The target is the DsrH protein from Bermanella.

Target sequence: MSHSNNLHLVQRSPFTHSSLKDCLNVASENDSILLMQDGVFALQQSLNPKQAIYAIKADCLARGLDTNLQNVQYLSMDEMVTLCSQHKQSISWF

Starting nanobody, numbered sequentially along the chain: QVQLVESGGGLVQAGDSLTLSCAASGRTSFIGGMGWFRQHPGKEREFVASIRLINGNTYYADSVKGRFTISRDDVKNMVYLQMNSLKPEDTAVYYCAASNTNEGLTSAEVYDYWGQGTQVTVSS

Modelled complex:
């Protein structure tokens, strides 16, 4: 359906980097968050999202993470490109 | 917090066509998939059709393939079920459903939001 203003691409683990914390400090509730690469390790935490949460499915599978979590939309790389095109801008956090 | 309202149900004759509509409101940007389920009298709710919103992929129960088409209008936050070549066996209450995920969209268990249902009756 409708998509938010900004898409935040979070590529580093919250266990080793502040990327997700920094992202959440500036993201509005209408923004979206896409977890990719080591950023998918954020799904091991109890996330309390005000924003829509997406994750790259292949990155989750490569790291042994579930791909059936409630409130997470799992994407292919082609779908990531589609999602980016549906937002006003993308902001990378690495 | 999503609300779903179905419309378009009614009484039709076998062989007729009917279009069901589902209006979604609230925080719809969180919705990854939408679908239609139906409940025959005295039976459990069964899957009819669903759509994965990010890529538009559709899924159908075998009993409706070739006769029913699910589609969407992202601007209006609407999902439709076009039902052609209706049979008395299609008589049921039809429910619109929406999911916060985009995986497993043929299973009722993954759907978080449900409409009130709309009656479709197909007379022979």
């Amino acid at each position: 359906m409708s998509h938010s203003n900004n898409l935040h691409l979070v590529q580093r683990s919250p266990f080793t980097h502040s990327s997700l914390k920094d992202c959440l400090n500036v993201a509005s509730e209408n923004d979206s968050i896409l977890l990719m690469q080591d950023g998918v390790f954020a799904l091991q935490q109890s996330l309390n999202p005000k924003q829509a949460i997406y994750a790259i499915k292949a990155d989750c599978l490569a790291r042994g993470l579930d791909t059936n979590l409630q409130n997470v939309q799992y994407l292919s790389m082609d779908e990531m490109v589609t999602l980016c095109s549906q937002h006003k801008q993308s902001i990378s956090w690495f | 917090q999503v609300q779903l309202v179905e419309s378009g149900g009614g009484l039709v004759q076998a062989g007729d066509s009917l279009t069901l509509s589902c209006a979604a409101s609230g925080r719809t940007s969180f919705i990854g998939g939408m679908g239609w389920f139906r409940q025959h009298p005295g039976k459990e709710r069964e899957f009819v059709a669903s759509i994965r919103l990010i890529n538009g992929n559709t899924y159908y129960a075998d009993s409706v393939k070739g006769r029913f088409t699910i589609s969407r209008d992202d601007v209006k936050n609407m999902v439709y079920l076009q039902m052609n070549s209706l049979k008395p066996e299609d008589t049921a209450v039809y429910y619109c459903a929406a999911s916060n995920t985009n995986e497993g969209l043929t299973s009722a268990e993954v759907y978080d939001y449900w409409g009130q249902g709309t009656q479709v009756t197909v007379s022979s």

Nothing here is measured in a lab: every structure and every effect is a computed prediction.

Problem: The starting design is the first baseline, the design to beat. Its CDR2 residue R52 forms a salt bridge with target E79 and a hydrogen bond to the backbone of Y74. In CDR3, N102 also bonds to that backbone and rests against target Q73 and Y74. What do R52Q and N102E do together?

Solution: The modelled interface deteriorates sharply, and no reliable pose emerges. Glutamine lacks the charge to pair with E79, and glutamate cannot donate a hydrogen bond to a backbone carbonyl, so either could be responsible.

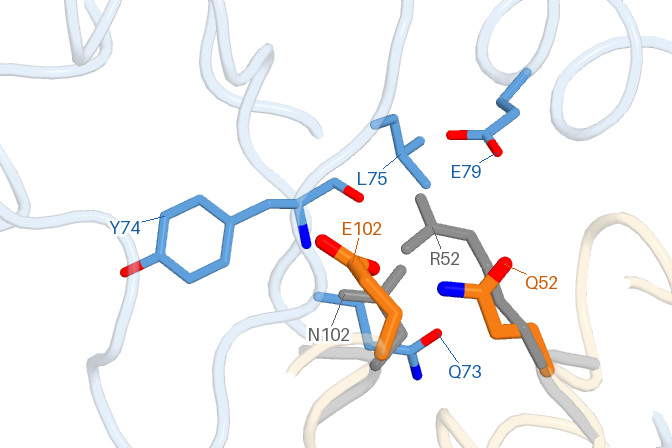
R52Q and N102E on the baseline pose near target Y74 and E79, with old side chains gray, new ones orange and target residues blue. Throughout, dashed lines are the polar contacts of just the one model drawn; some don't hold up in repeat predictions, and the text doesn't count them.

Problem: F30, in CDR1, lies against target K50, Q51 and A52, and has a backbone hydrogen bond with Q73. How does F30R fare?

Solution: It is predicted to be tolerated, with no real change, and the baseline stays. R30 retains the A52 contact and the Q73 bond, which suggests that an aromatic ring is dispensable here.

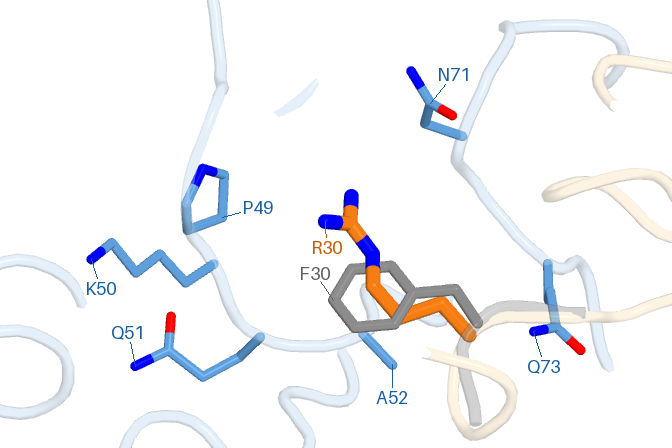
F30R beside target K50, Q51, A52 and Q73.

Problem: T28, in CDR1, touches the target's first residue, M1. I54, in CDR2, nestles against target L75, E79 and L83. What follows from T28M with I54N?

Solution: Predicted binding is much weaker, and the binder finds no dependable placement. Polar asparagine probably suits the two leucines poorly, although T28M may share the blame.

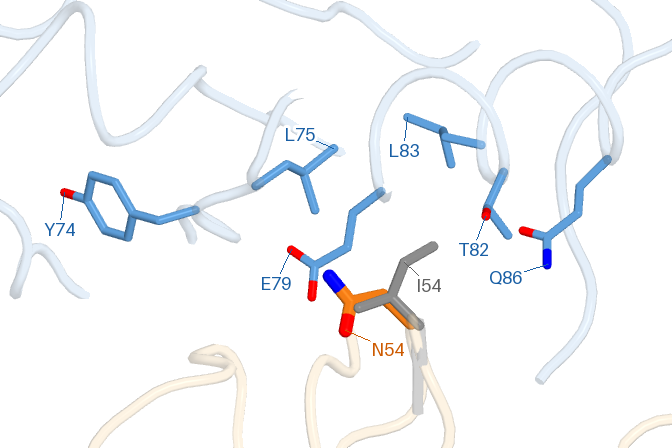
I54N on the baseline pose, facing target L75, E79 and L83.

Problem: E103, in CDR3, forms a salt bridge with target K57 and leans on Y74, while binder F30 covers target K50 to A52. What is the effect of F30V with E103S?

Solution: The pair is predicted to be severely damaging, leaving the pose uncertain. Serine has neither the charge nor the reach to pair with K57, and valine offers less surface than phenylalanine. Their effects cannot be separated.

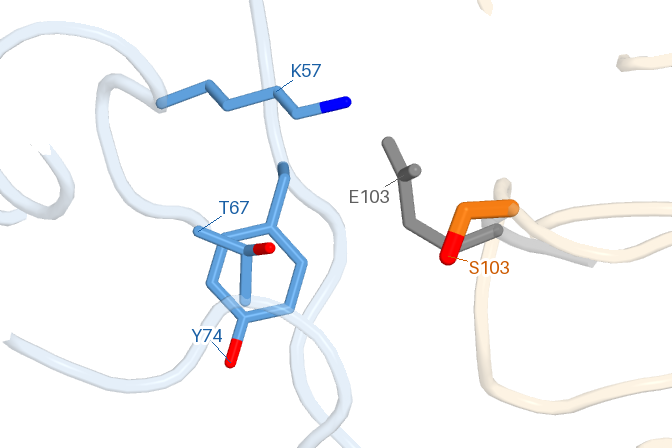
E103S on the baseline pose near target K57 and Y74.

Problem: L53, in CDR2, only grazes target M1. What happens when L53F accompanies F30R, which replaces the ring lying on target K50 to A52?

Solution: The modelled interface improves, and both substitutions enter the baseline. R30 again holds target A52 and Q73, while F53 has no consistent contact with the target. Since F30R alone is neutral, the gain seems to need L53F, alone or in combination, perhaps through the shape of CDR2.

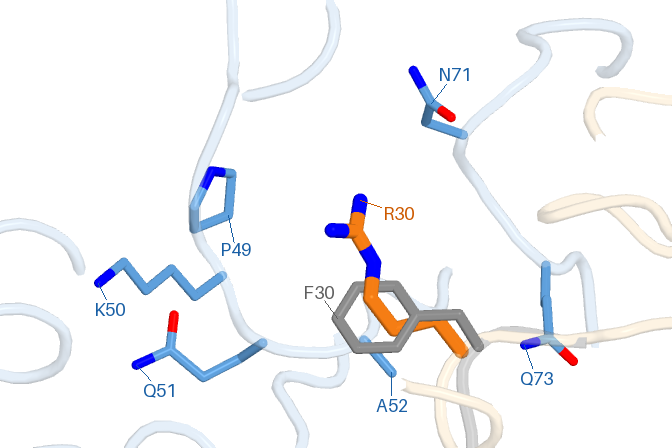
F30R among target K50, Q51, A52 and Q73.

Problem: S29, in CDR1, brushes target A52 and Y54. N100, in CDR3, sits against target N71 and hydrogen-bonds to it. How does the design respond to S29D and N100Q?

Solution: Predicted binding is stronger, so both are carried forward. D29 lightly touches target N30, A52 and Y54, and Q100 skims target Q70 to Q73. The N71 bond disappears, as does binder R30's backbone bond to Q73, so these contacts do not explain the gain.

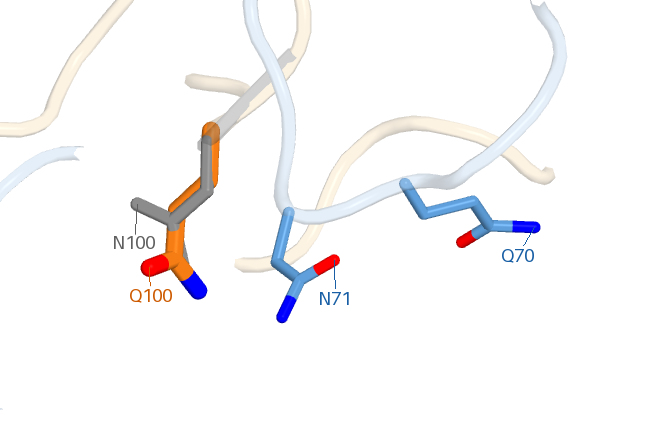
N100Q next to target Q70 and N71.

Problem: In this baseline, CDR1 residue R27 forms a salt bridge with target E29 and hydrogen-bonds to the backbones of E29 and K50. E109, in CDR3, barely reaches target Q70. What do R27W and E109L bring?

Solution: The modelled interface deteriorates. W27 makes no lasting target contact, whereas L109 remains at the edge of Q70. Losing arginine's charge and hydrogen bonds is the likelier cause, though this trial does not isolate it.

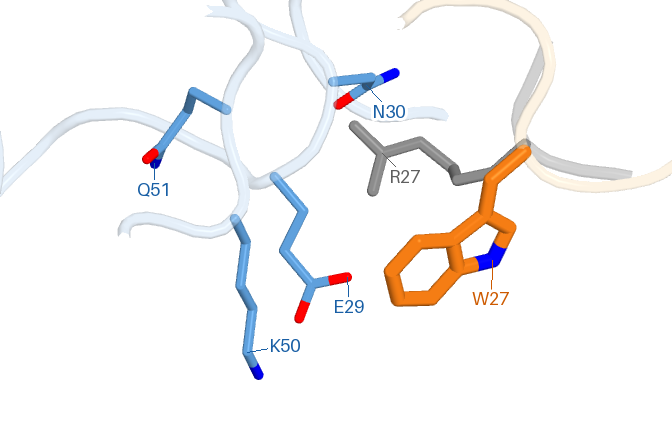
R27W near target E29 and K50.

Problem: Binder R30 now hydrogen-bonds to the backbone of target K50 and rests on A52. Its neighbor I31 just touches target Q73. What comes of R30W with I31D?

Solution: No trustworthy pose remains, and predicted binding is far weaker. Tryptophan may be too bulky to reproduce arginine's fit, or a charge in place of hydrophobic I31 may unsettle CDR1.

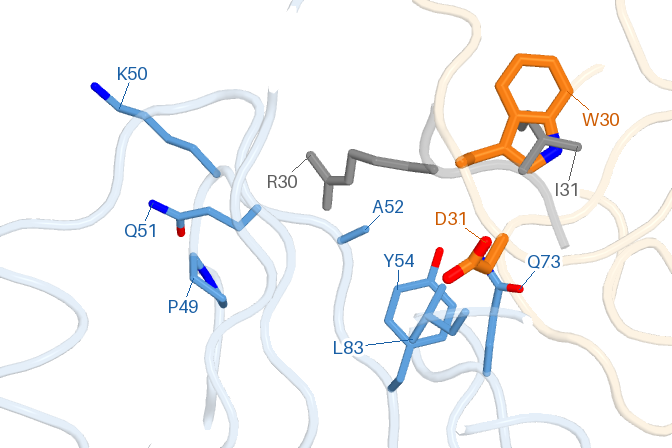
R30W and I31D on the baseline pose near target K50, A52 and Q73.

Problem: Both binder R27 and R30 bond to the backbone of target K50, and R27 also pairs with target E29. What if they become phenylalanines, through R27F and R30F?

Solution: The modelled interface deteriorates greatly. F30 settles against target K50 and Q51, but F27 has no stable contact. Neither ring can donate a hydrogen bond. Phenylalanine serves as well as arginine at position 30 in the starting design, so suspicion falls mainly on R27F.

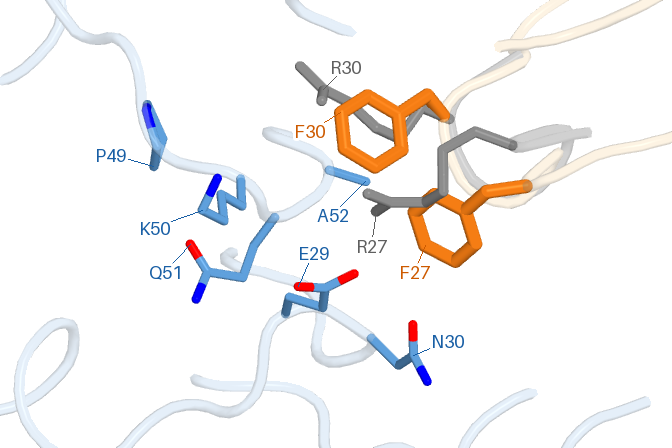
R27F and R30F near target E29, K50 and Q51.

Problem: Binder R30 holds target K50 and A52, and N102 lies along target Q73 and Y74, bonded to the Y74 backbone. How do R30L and N102I fare?

Solution: They are predicted to be highly damaging, with no convincing pose. Both trade a hydrogen-bonding side chain for a hydrocarbon, which could leave target backbone groups without partners.

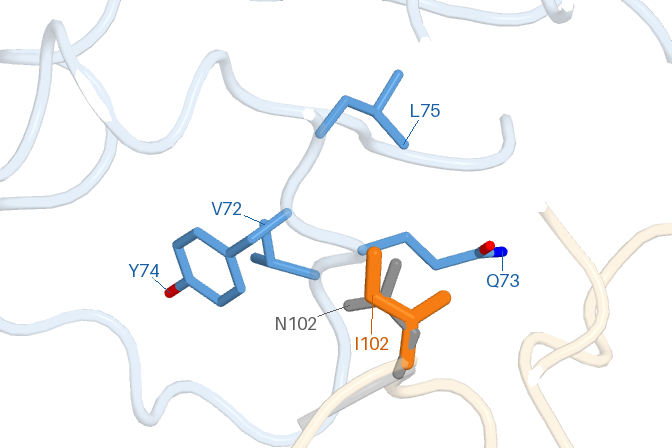
N102I on the baseline pose beside target Q73 and Y74.

Problem: Binder R27 ties CDR1 to target E29 and K50. What does R27Y do alone?

Solution: Predicted binding becomes much weaker. The pose shifts, and Y27 has no steady hold on the target. This isolates position 27, and agrees with the tryptophan and phenylalanine variants: the site appears to want a flexible, positively charged hydrogen-bond donor, for which a hydroxyl on a ring is no replacement.

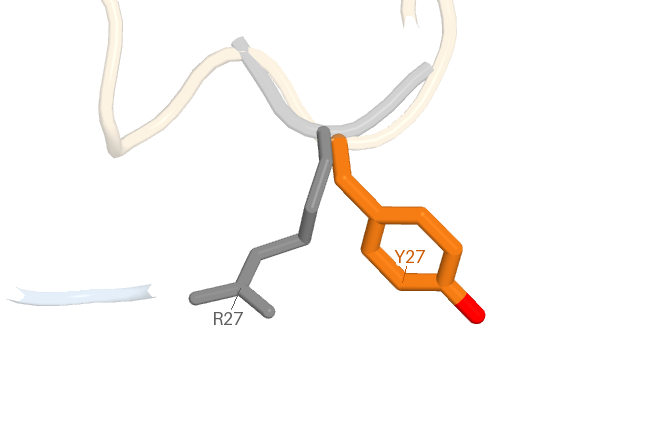
R27Y with the baseline binder laid onto the variant's pose, where no target residue is close enough to be drawn.

Problem: Binder E103 pairs with target K57 and lies against Y74, while V110, also in CDR3, grazes target Q70. What results from E103L and V110T?

Solution: The modelled interface suffers badly, and the binder's position becomes uncertain. Leucine could still cover a tyrosine but cannot form a salt bridge. As with E103S, losing the K57 pairing is a plausible cause, but again a second substitution is present.

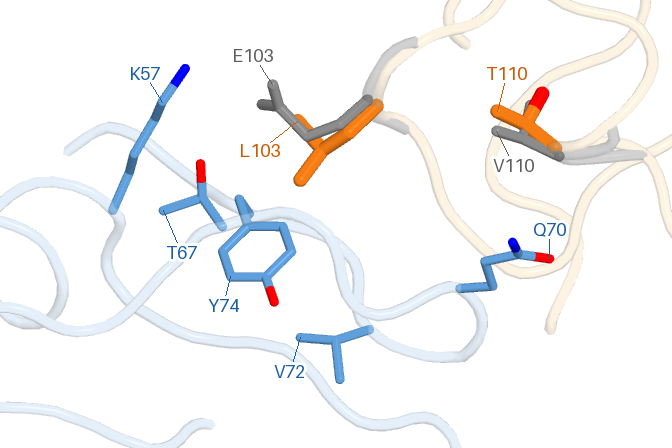
E103L and V110T on the baseline pose near target K57, Q70 and Y74.

Problem: T101, in CDR3, hydrogen-bonds to the backbones of target L69 and V72. It also rests on Q70, and their main chains share a hydrogen bond. What is the effect of T101R?

Solution: It is predicted to be damaging. R101 only skims target N68 to Q73, and binder N102 loses its packing on Y74. Binder R30 regains its Q73 bond and Q100 meets target N71, but these do not compensate. Arginine is probably too long to bond inside this loop as threonine's hydroxyl can.

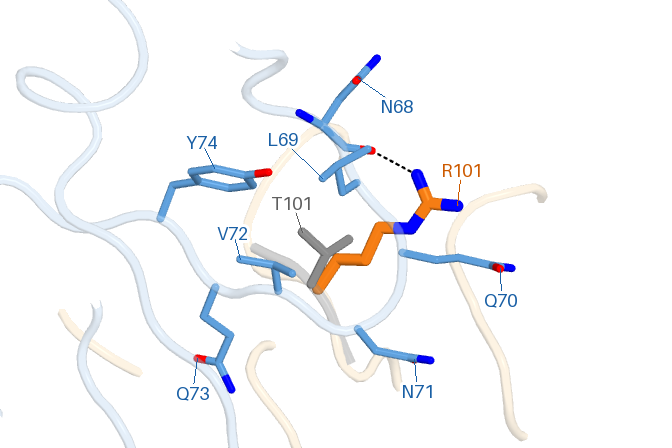
T101R along the target stretch from N68 to Y74.

Problem: D112, late in CDR3, has only a glancing contact with target Q70. What does D112L do?

Solution: The substitution is predicted to be advantageous and joins the baseline. L112 makes no persistent target contact, so the benefit may be indirect, through the conformation of CDR3 or the removal of a negative charge.

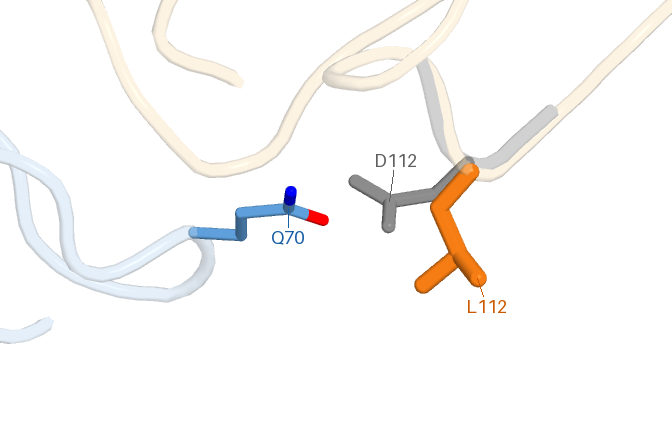
D112L with target Q70.

Problem: G32, in CDR1, sits just within reach of target Q73. What happens when G32T gives it a side chain?

Solution: Predicted binding is far weaker. T32 presses on Q73, and binder Q100 gains contacts with target Q70 and N71. However, binder R27 loses its E29 salt bridge and K50 bond, and R30 leaves target A52. The branched side chain probably displaces CDR1, trading valuable contacts for lesser ones.

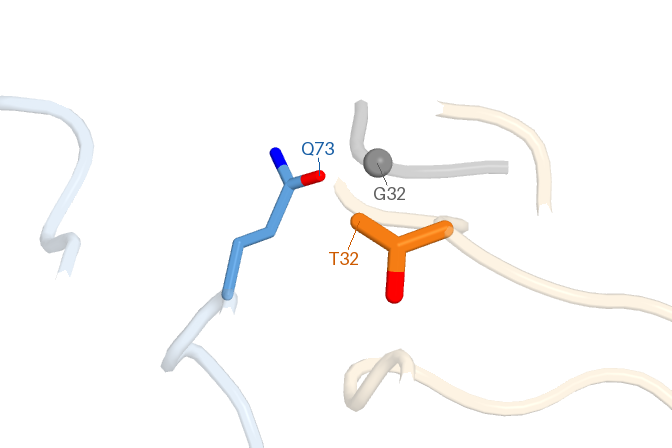
G32T beside target Q73.

Problem: Binder T101 engages the backbones of target L69, Q70 and V72. How does T101M compare?

Solution: The modelled interface deteriorates markedly. M101 lies against target N68, L69 and Q70, but the hydrogen bonds are gone, and binder I54 loses a contact it has in the baseline with target T82. As with arginine, a longer side chain seems unable to replace a small, well-placed hydroxyl.

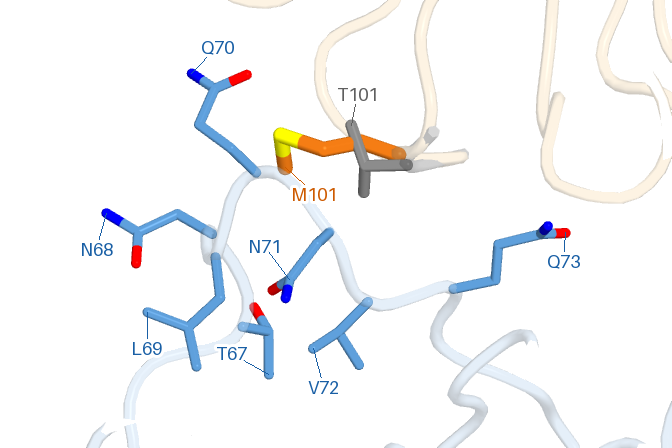
T101M against target N68, L69 and Q70.

Problem: Binder T101 and N102 together bond to the target backbone at L69, Q70, V72 and Y74. What do T101P and N102S do?

Solution: The combination is predicted to be very damaging, and yields no credible pose. Proline has neither a hydroxyl nor a backbone NH, and serine may be too short to reach Y74. Either could loosen the grip of CDR3.

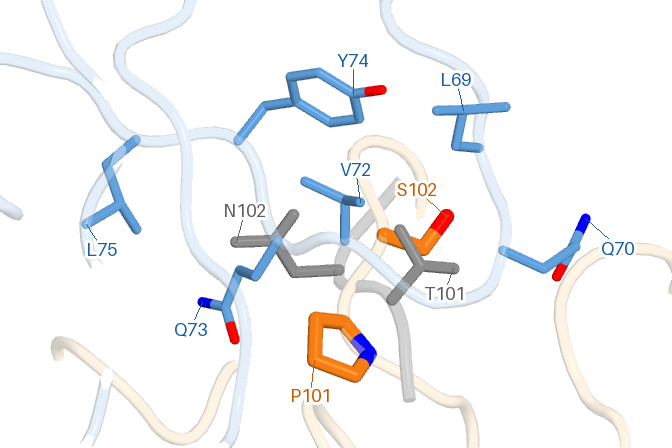
T101P and N102S near target L69, Q70, V72 and Y74.

The best design overall is the baseline reached with D112L. It carries S29D, F30R, L53F, N100Q and D112L, and its confidently modelled interface is far better than that of the start.

Final sequence: QVQLVESGGGLVQAGDSLTLSCAASGRTDRIGGMGWFRQHPGKEREFVASIRFINGNTYYADSVKGRFTISRDDVKNMVYLQMNSLKPEDTAVYYCAASQTNEGLTSAEVYLYWGQGTQVTVSS

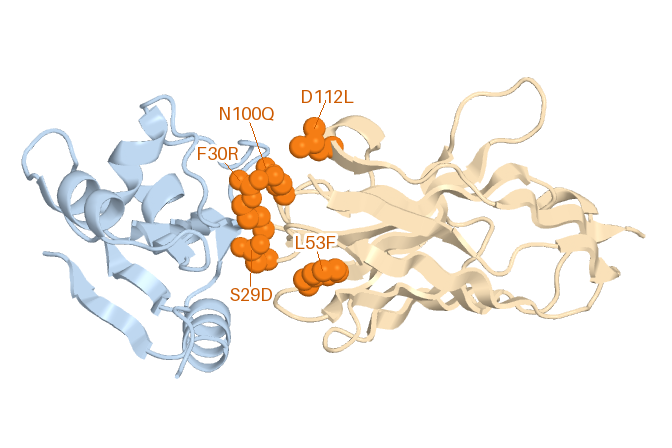
The whole final complex, with the target pale blue, the binder pale orange and side chains that differ from the start as orange spheres.

The predictions favor a binder that hydrogen-bonds to the target's exposed backbone and matches the charges around it. The clearest preferences, supported by single substitutions, are arginine at 27 for target E29 and K50, threonine at 101 for the target loop from L69 to V72, and glycine over threonine at 32.

They also favor keeping binder R52 and N55 for target E79, hydrophobic I54 for L75, T82 and L83, the amide of N102 for the Y74 backbone, and acidic E103 for K57. This evidence is less direct, because these residues change only in pairs, and N55 never changes. Binder position 30 accepts arginine or phenylalanine in the starting context.

The changes to avoid, by these predictions, are aromatic rings at 27, long side chains at 101, added bulk at 32, and the removal of salt bridges. The modelled gains come from the margins of the interface, including leucine at 112 and phenylalanine at 53 alongside R30, while the central contacts stay in place.